An asparagine with leucines for neighbors lies at the heart of one face of the DUF3060 domain-containing protein from Luteimonas. It offers a binder hydrogen bonds amid a stretch of strands otherwise rich in threonines and nonpolar side chains, with charged residues toward the edges. This face was the target for a nanobody (VHH).

Target sequence: MRSVLPVLCIALLCASGCSRDESATPAPSAPVVPDAAAPVPATSGTLIDPASGARCDGQDVAITRDGFELVLEGTCGAIVITASNGAVNVDRATSVRVEGSQVTVLNSRVESVDVRGTDNTLNLTDVGTLDVSGDRNLVLARGIERVTLRGASNTVNPDNAPAVEDSGTGNRVL

Starting nanobody: QVQLQESGGGLVQAGGSLRLSCAASGNIYDIYFVGWYRQAPGKEREFVAAIIDPGRPLYADSVKGRFTISRDNAKNTVYLQMNSLKPEDTAVYYCASRGPDYWGQGTQVTVSS

Modelled complex:
Amino acid sequence: MRSVLPVLCIALLCASGCSRDESATPAPSAPVVPDAAAPVPATSGTLIDPASGARCDGQDVAITRDGFELVLEGTCGAIVITASNGAVNVDRATSVRVEGSQVTVLNSRVESVDVRGTDNTLNLTDVGTLDVSGDRNLVLARGIERVTLRGASNTVNPDNAPAVEDSGTGNRVL
Amino acid sequence: QVQLQESGGGLVQAGGSLRLSCAASGNIYDIYFVGWYRQAPGKEREFVAAIIDPGRPLYADSVKGRFTISRDNAKNTVYLQMNSLKPEDTAVYYCASRGPDYWGQGTQVTVSS
Repeated sequence: MRSVLPVLCIALLCASGCSRDESATPAPSAPVVPDAAAPVPATSGTLIDPASGARCDGQDVAITRDGFELVLEGTCGAIVITASNGAVNVDRATSVRVEGSQVTVLNSRVESVDVRGTDNTLNLTDVGTLDVSGDRNLVLARGIERVTLRGASNTVNPDNAPAVEDSGTGNRVL
Repeated sequence: QVQLQESGGGLVQAGGSLRLSCAASGNIYDIYFVGWYRQAPGKEREFVAAIIDPGRPLYADSVKGRFTISRDNAKNTVYLQMNSLKPEDTAVYYCASRGPDYWGQGTQVTVSS
């Protein structure tokens, strides 16, 4: 009767756990400790059309407004660009998908890149896998491990010699 | 086979201006996506500005309105005009087109109050 302190204490402890809960995380005890360089699994939502200068902090990013001009900081999760006619600079991301057209992506270290749109230009650092199903895209990179080309008239210019699978038409890997 | 050479740094008082140059040798792609980056003592390297296709610039928020990036294709050179300089702009400035192998020693910009 007096001290209803238990509720407050639990609330304080749970406040930091805006996690959904208790832990319903299926493998919480797995030592899924993110590496310093790896994206942190996000417990918060997706950054939708963030202001330029925003820090990702492991969060996913959705870019949906045409004409965007964004400089993102830190390490992002999955970046999905449905917008067109814009540019983004990002240091590190788990993945980048470009669905729009006339998009420029700069300066990313990225595990996977998926280019579905047209007339896009990506100037990247290190890429694990690159999949291009769109047309007339240009991808420059310091290094790419694997390239899959399924679209038409794409150019990939890495500084290394990636593994290449090309089932498209008129593509070039330089 | 890309060679980029930064120049134009120096000491300037707050409110002053400097113009940095990045001269490139090599093929046309070497100047197509040249960006400027900077690193202050004890900080990570940060993006400053880049020219993007189709010729629009991209700026970090901290420099937007004060810095202007431009390209002279005849001279194979990208410029960073820095106006209204602040002590927070003190850093080594680098230009790069791809990967860190093209980032030389940079050019020092020091802004005194």

The interfaces described here were generated by a model, and every effect on binding was predicted from them, with nothing measured. Residues are numbered sequentially along each chain, without an antibody numbering scheme. All mutations were in the nanobody, and each trial was compared with the parent sequence, the best design up to that point.

At the start, the nanobody's F33 in CDR1 lay against the central asparagine, target N123, and against target L106, T121 and L140. In CDR3, R98 and Y102 engaged target D159. On the other side, CDR2 and framework residues covered target E69, V71 and A87.

## Trial 1: Y29L

Y29L, in CDR1, was expected to reduce affinity. The tyrosine had only grazed target L140 and N157, yet with leucine the model could not place the nanobody reliably. Leucine keeps the nonpolar character but gives up the ring and hydroxyl. Such faint original contacts did not explain the loss. Y29 was retained.

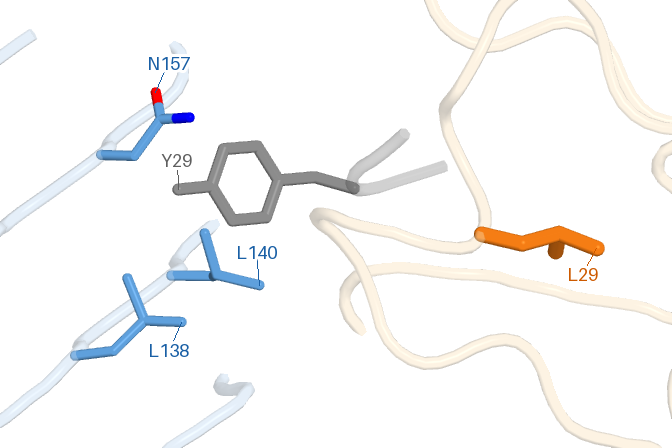
Y29L near target L138, L140 and N157, with the variant laid onto the earlier pose, the old side chain in gray, the new one in orange and target residues in blue. Here and below, any dashes link polar atoms that lie close in one sampled model; some don't hold up in repeat predictions, and the text doesn't count them.

## Trial 2: D53P

In CDR2, D53P was expected to help. The aspartate had hardly reached target T104, whereas proline rested against both T104 and T121. Elsewhere, the nanobody's Y29 settled onto target L140 and L174, and its R98 gained a hydrogen bond to the backbone of target A141. A small uncharged ring probably suited the threonine methyl groups better than a carboxylate did, at least in this version of the loop. The variant became the parent sequence.

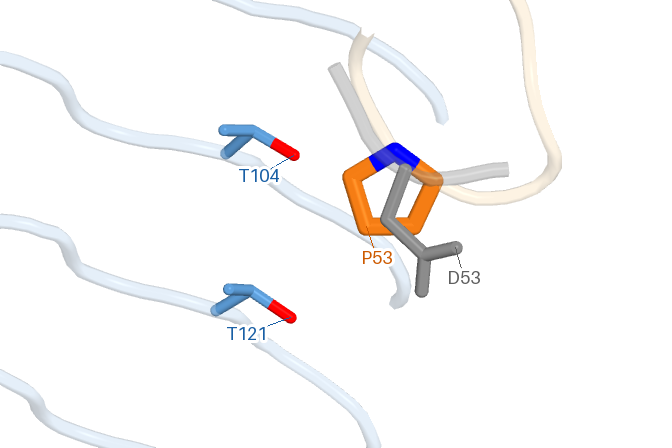
D53P beside target T104 and T121.

## Trial 3: F33G, P53D and P57A

Combining F33G in CDR1 with P53D and P57A in CDR2 was expected to leave affinity about the same. F33 had covered target T121, N123, L138 and L140, while glycine just brushed L106 and N123. The restored aspartate lost the proline's threonine contacts, and position 57 stayed on the fringe of target E69. A new hydrogen bond from the backbone of nanobody Y32 to target N123 may have compensated, though the contacts did not fully account for such tolerance. The parent sequence was kept.

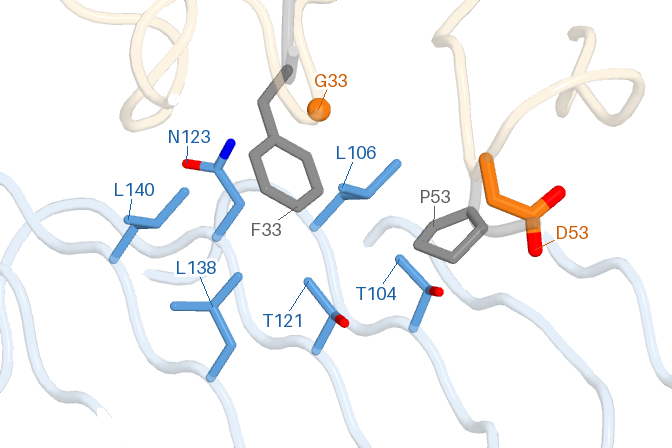
F33G and P53D with target T104, L106, T121, N123, L138 and L140.

## Trial 4: L58R

The CDR2 mutation L58R was expected to hurt badly. Leucine had lain against target E69 and V71, and the arginine variant had no dependable binding pose. An arginine near a glutamate can look like an easy salt bridge, but this position also faced a valine. The likely problem was putting a long, charged side chain where a compact nonpolar one had fitted. L58 stayed.

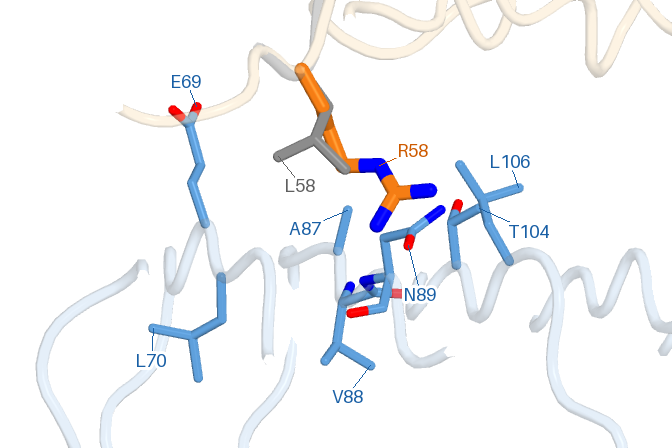
L58R among target E69, L70, A87, V88, N89, T104 and L106, with the variant laid onto the earlier pose.

## Trial 5: Y29T and I52Q

Y29T in CDR1 and I52Q in CDR2 were together expected to reduce affinity. In the parent sequence, Y29 touched target L138, L140 and L174, and I52 touched target A87, T104 and L106. The variant could not be positioned with any certainty. Threonine has less reach than tyrosine, and glutamine would bring a polar amide to a largely nonpolar spot, so either could have been responsible. Neither was carried forward.

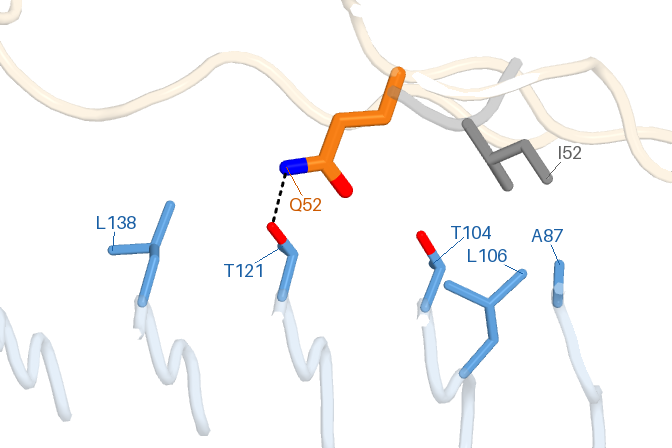
I52Q with target A87, T104, L106, T121 and L138.

## Trial 6: Y29R and D101R

Little change in affinity was expected from Y29R in CDR1 with D101R in CDR3. R29 found no lasting partner, giving up the tyrosine's contacts with the target leucines. D101 had sat against target R142, whereas R101 formed a salt bridge with target D159. The nanobody's R98 also lost its hydrogen bond to the backbone of target A141. The new charge pair may have offset the losses, and the parent sequence stood.

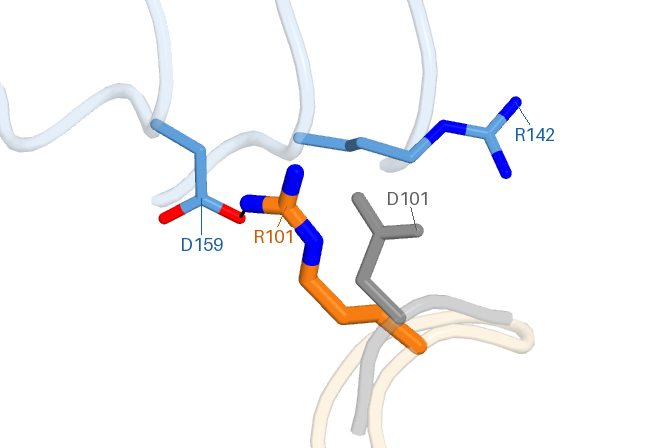
D101R with target R142 and D159.

## Trial 7: Y102R

Y102R, in CDR3, was expected to neither help nor hurt appreciably. The tyrosine had leaned on target D159 and hydrogen-bonded to it. Arginine made a salt bridge there, but it also brought its positive charge close to target R142, and nanobody Y29 came away from the target leucines. With opposite charges so near each other on the target, attraction to one was plausibly paid for by repulsion from the other. Y102 was retained.

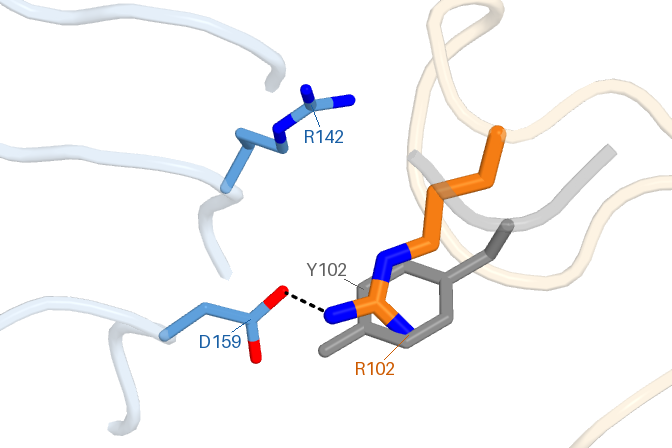
Y102R with target R142 and D159, with the old binder laid onto the new pose.

## Trial 8: F33A, I52T and P53G

F33A in CDR1, with I52T and P53G in CDR2, was expected to enhance affinity. All three side chains became smaller. A33 traded the ring's broad contact for a backbone hydrogen bond to target N123. T52 kept target T104 but let go of A87 and L106, and G53 replaced the proline's contacts with a backbone hydrogen bond to T104.

The rest of the nanobody adjusted too. Y32 reached target T121, L58 reached target V88, and Y37 switched its hydrogen bond from target N107 to N89. Y29 left target L140, and D61 left target S52. Smaller residues may have let the loop backbones approach the strands, although no single mutation could be credited. All three entered the parent sequence.

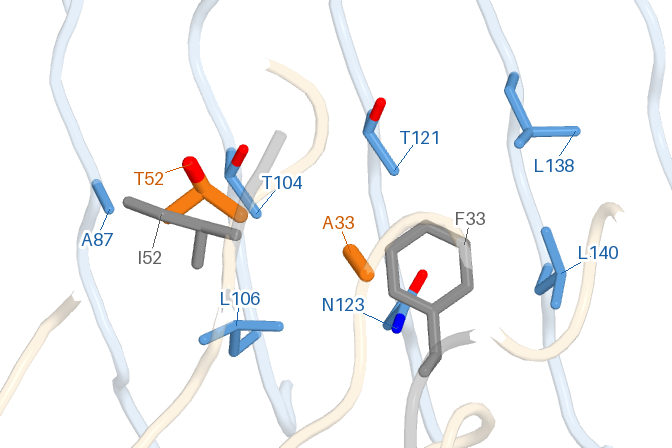
F33A and I52T with target A87, T104, L106, T121, N123, L138 and L140.

## Trial 9: G53P

Returning proline to CDR2 with G53P was expected to reduce affinity sharply. Proline touched target T121, but the glycine's backbone hydrogen bond to target T104 disappeared. Nanobody Y29 also lost target L174, and D101 lost a salt bridge with target R109. Proline has no backbone NH and restricts the shape of a loop. It had improved on aspartate alongside F33 and I52, but alongside A33 and T52 the loop apparently depended on glycine's freedom. G53 stayed.

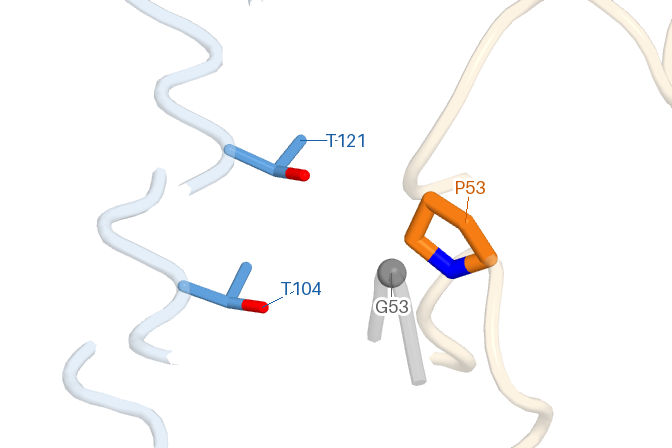
G53P beside target T104 and T121.

## Trial 10: A33F and D101A

A33F in CDR1 and D101A in CDR3 were expected to help greatly. In place of the alanine's backbone hydrogen bond, the restored ring spread across target T104, L106, T121, N123 and L140. D101 had formed a salt bridge with target R109 and touched T125 and R142, but it had also sat near the like charge of target D126. Alanine simply rested against R142.

Nanobody Y29 gained target L140 and N157, while D30 moved near the negative charge of target D159. Y32 left target T121, and the hydrogen bonds from Y37 to target N89 and from S97 to target N123 were lost. Wider nonpolar coverage and relief from repulsion at position 101 could both have contributed. The pair was carried forward.

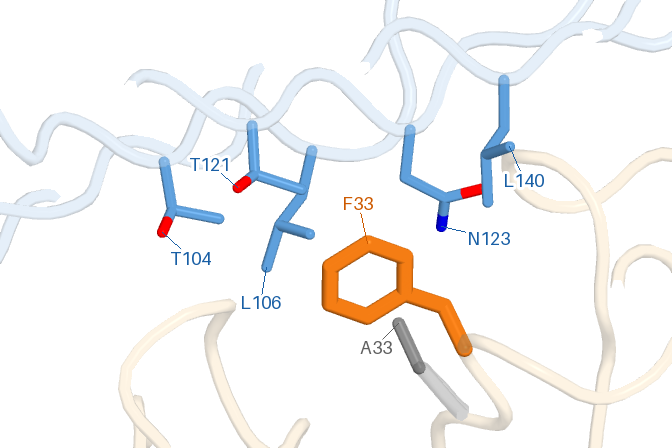
A33F over target T104, L106, T121, N123 and L140, with the old binder laid onto the new pose.

## Trial 11: R98K and G99Q

Two CDR3 mutations, R98K and G99Q, were expected to hurt considerably. R98 had made a salt bridge with target D159 and hydrogen bonds to target T125, A141 and N157. Lysine preserved the salt bridge and the N157 bonds and touched target L140, but it lost the links to T125 and A141. Q99 lay against target T125 and R142 without the glycine's backbone hydrogen bond to N123. Keeping the charge was not enough, perhaps because arginine's branched tip and glycine's flexibility had supported a particular hydrogen-bond network. Both mutations were dropped.

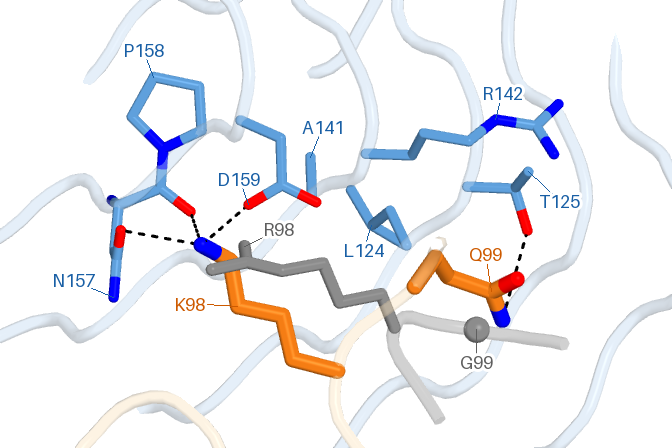
R98K and G99Q with target L124, T125, A141, R142, N157, P158 and D159.

## Trial 12: Y29L and F33A

Within CDR1, Y29L with F33A was expected to reduce affinity substantially. L29 held on to target N157 but not L140 or L174. A33 touched only target N123, to which its backbone and that of nanobody R98 now formed hydrogen bonds. Contacts from Y32 to target L140 and from T52 to target A87 vanished, as did the bond from nanobody G53 to target T104. The new hydrogen bonds seemingly could not replace so much lost coverage, and the parent sequence was unchanged.

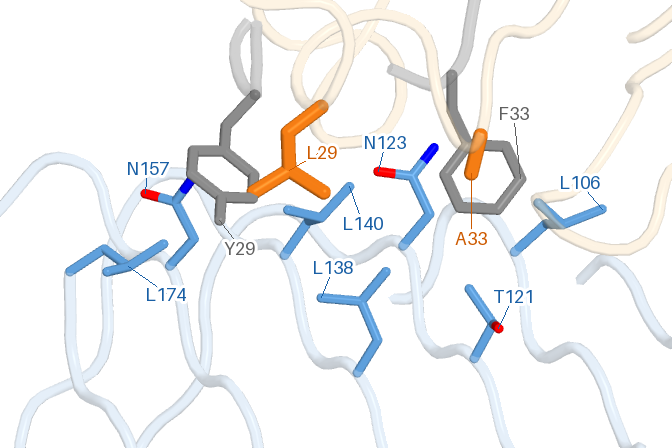
Y29L and F33A with target L106, T121, N123, L138, L140, N157 and L174.

## Trial 13: D30N, G99L and A101W

D30N in CDR1, together with G99L and A101W in CDR3, was expected to hurt severely. No trustworthy pose emerged. Asparagine should in principle have eased the repulsion between D30 and target D159. However, G99 had bonded to target N123 through its backbone, and A101 had fitted against target R142. Bulky side chains at both may have crowded CDR3, though the individual effects could not be separated. None was kept.

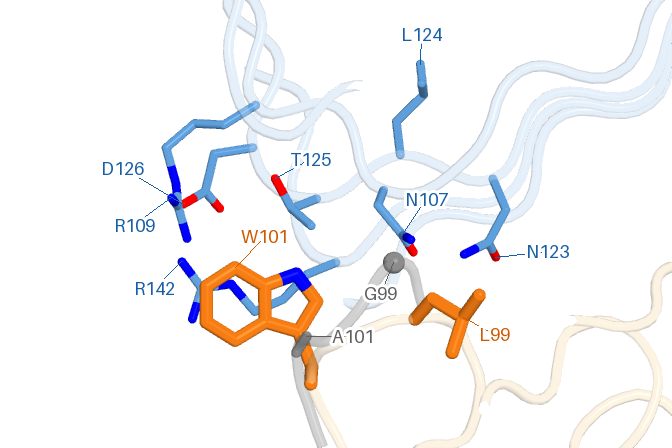
G99L and A101W near target N107, R109, N123, L124, T125, D126 and R142.

## Trial 14: Y29R and F33G

The CDR1 pair Y29R and F33G was expected to reduce affinity steeply. R29 made no persistent contact where tyrosine had met target L140, N157 and L174, and G33 only skimmed target L106 and N123. The backbone of nanobody Y32 bonded to target N123 and D30 moved away from target D159, but F47 lost target L106 and T52 lost target A87. Each mutation had been tolerated in an earlier combination. Losing both rings from this parent sequence probably left too much nonpolar surface uncovered, and both rings were retained.

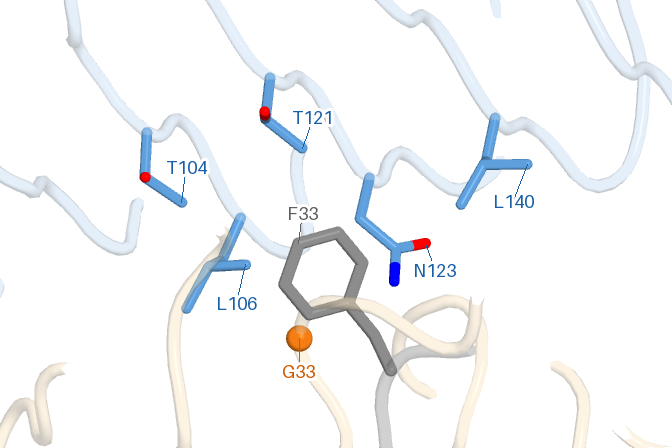
F33G with target T104, L106, T121, N123 and L140.

## Trial 15: Y32D, R98Y and Y102R

Y32D in CDR1, with R98Y and Y102R in CDR3, was expected to do serious harm to binding. D32 abandoned the tyrosine's contacts with target L138 and L140. Y98 touched L140 and bonded to target N123 through its backbone, but the arginine's network was gone. R102 supplied a salt bridge with target D159 while losing the tyrosine's contact with R142. Nanobody Y29 also left target L140 and N157, and D30 drew away from D159. Y102R alone had been neutral in an earlier parent sequence, which made the other two the likelier causes. The variant was set aside.

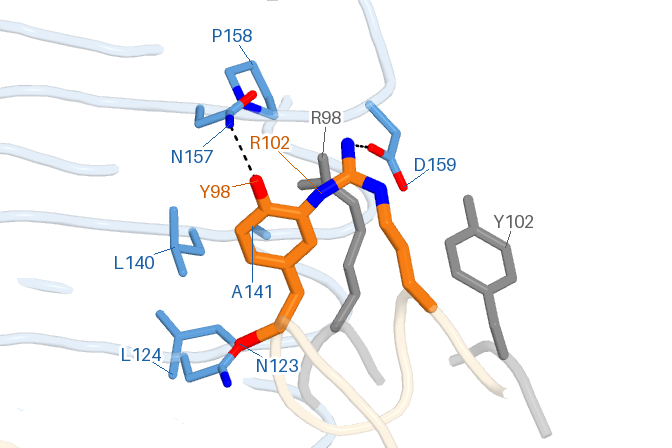
R98Y and Y102R with target N123, L124, L140, A141, N157, P158 and D159.

## Trial 16: F33N

On its own, F33N in CDR1 was expected to reduce affinity markedly. Asparagine touched target N123 and made a backbone hydrogen bond to it, but no longer covered T104, L106, T121 or L140. Nanobody R98 picked up target L140, while Y29 and Y32 both lost it and Y29 also left N157. This single mutation showed that the ring mattered in this parent sequence, possibly both as a contact and as a support for its CDR1 neighbors. F33 stayed.

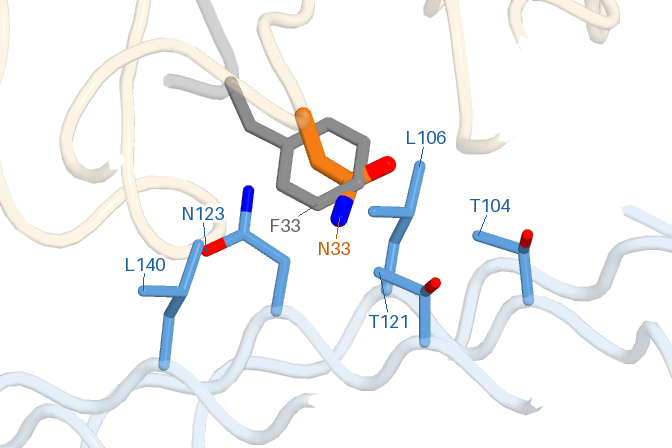
F33N with target T104, L106, T121, N123 and L140.

## Trial 17: F33Q and Y102E

F33Q in CDR1 with Y102E in CDR3 was expected to hurt a great deal. Glutamine reached target N123 and L140 but missed the rest of the ring's footprint. E102 lost the tyrosine's hold on target R142 and D159, perhaps repelled by the latter. Again nanobody Y29 left target L140 and N157, and D30 moved away from D159. Neither mutation was adopted.

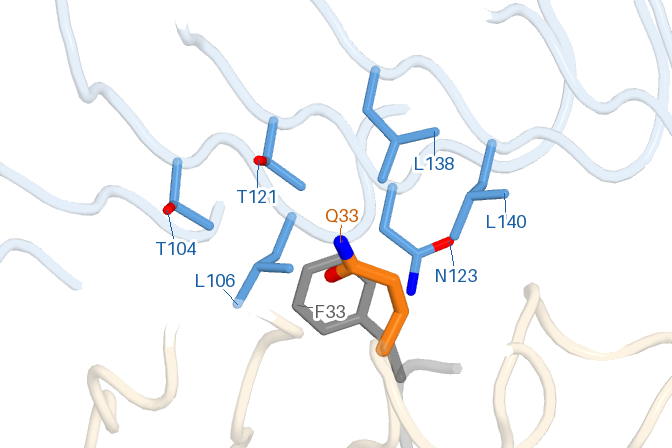
F33Q with target T104, L106, T121, N123, L138 and L140.

## The resulting design

The best design came from trial 10 and differed from the start by I52T, D53G and D101A, with F33 removed and then restored along the way. Its interface was predicted with confidence, and it was expected to bind far better than the starting nanobody.

Final nanobody: QVQLQESGGGLVQAGGSLRLSCAASGNIYDIYFVGWYRQAPGKEREFVAAITGPGRPLYADSVKGRFTISRDNAKNTVYLQMNSLKPEDTAVYYCASRGPAYWGQGTQVTVSS

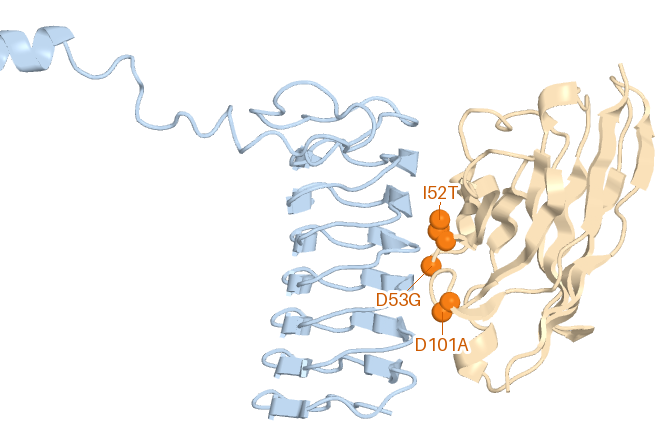
The whole final complex, with the target in pale blue, the nanobody in pale orange and the side chains that differ from the start as orange spheres.

## What this target wants

The predictions favor aromatic coverage of the leucines and threonines around target N123. In the nanobody, F33 covered the center while Y29 and Y32 extended over target L138, L140 and L174. Small residues at position 33 were tolerated in earlier backgrounds, but every variant of the final design that removed the ring fared much worse.

In CDR2, they favor T52 with a flexible G53 whose backbone can bond to target T104, and a nonpolar L58 against target V71 and A87. The framework completed this side, with Y37 at target N107, F47 at V71, N89 and L106, and K64 paired with E69, although these positions were never varied.

In CDR3, they favor R98 linking target A141, N157 and D159, small residues at 99 and 101, and Y102 against target R142 and D159. They weigh against arginine at 58, proline at 53 once the loop relies on its backbone hydrogen bond, and probably added bulk at 99 and 101 together. No variant that introduced a salt bridge improved on its parent sequence, so the predictions favor a close fit over added charge.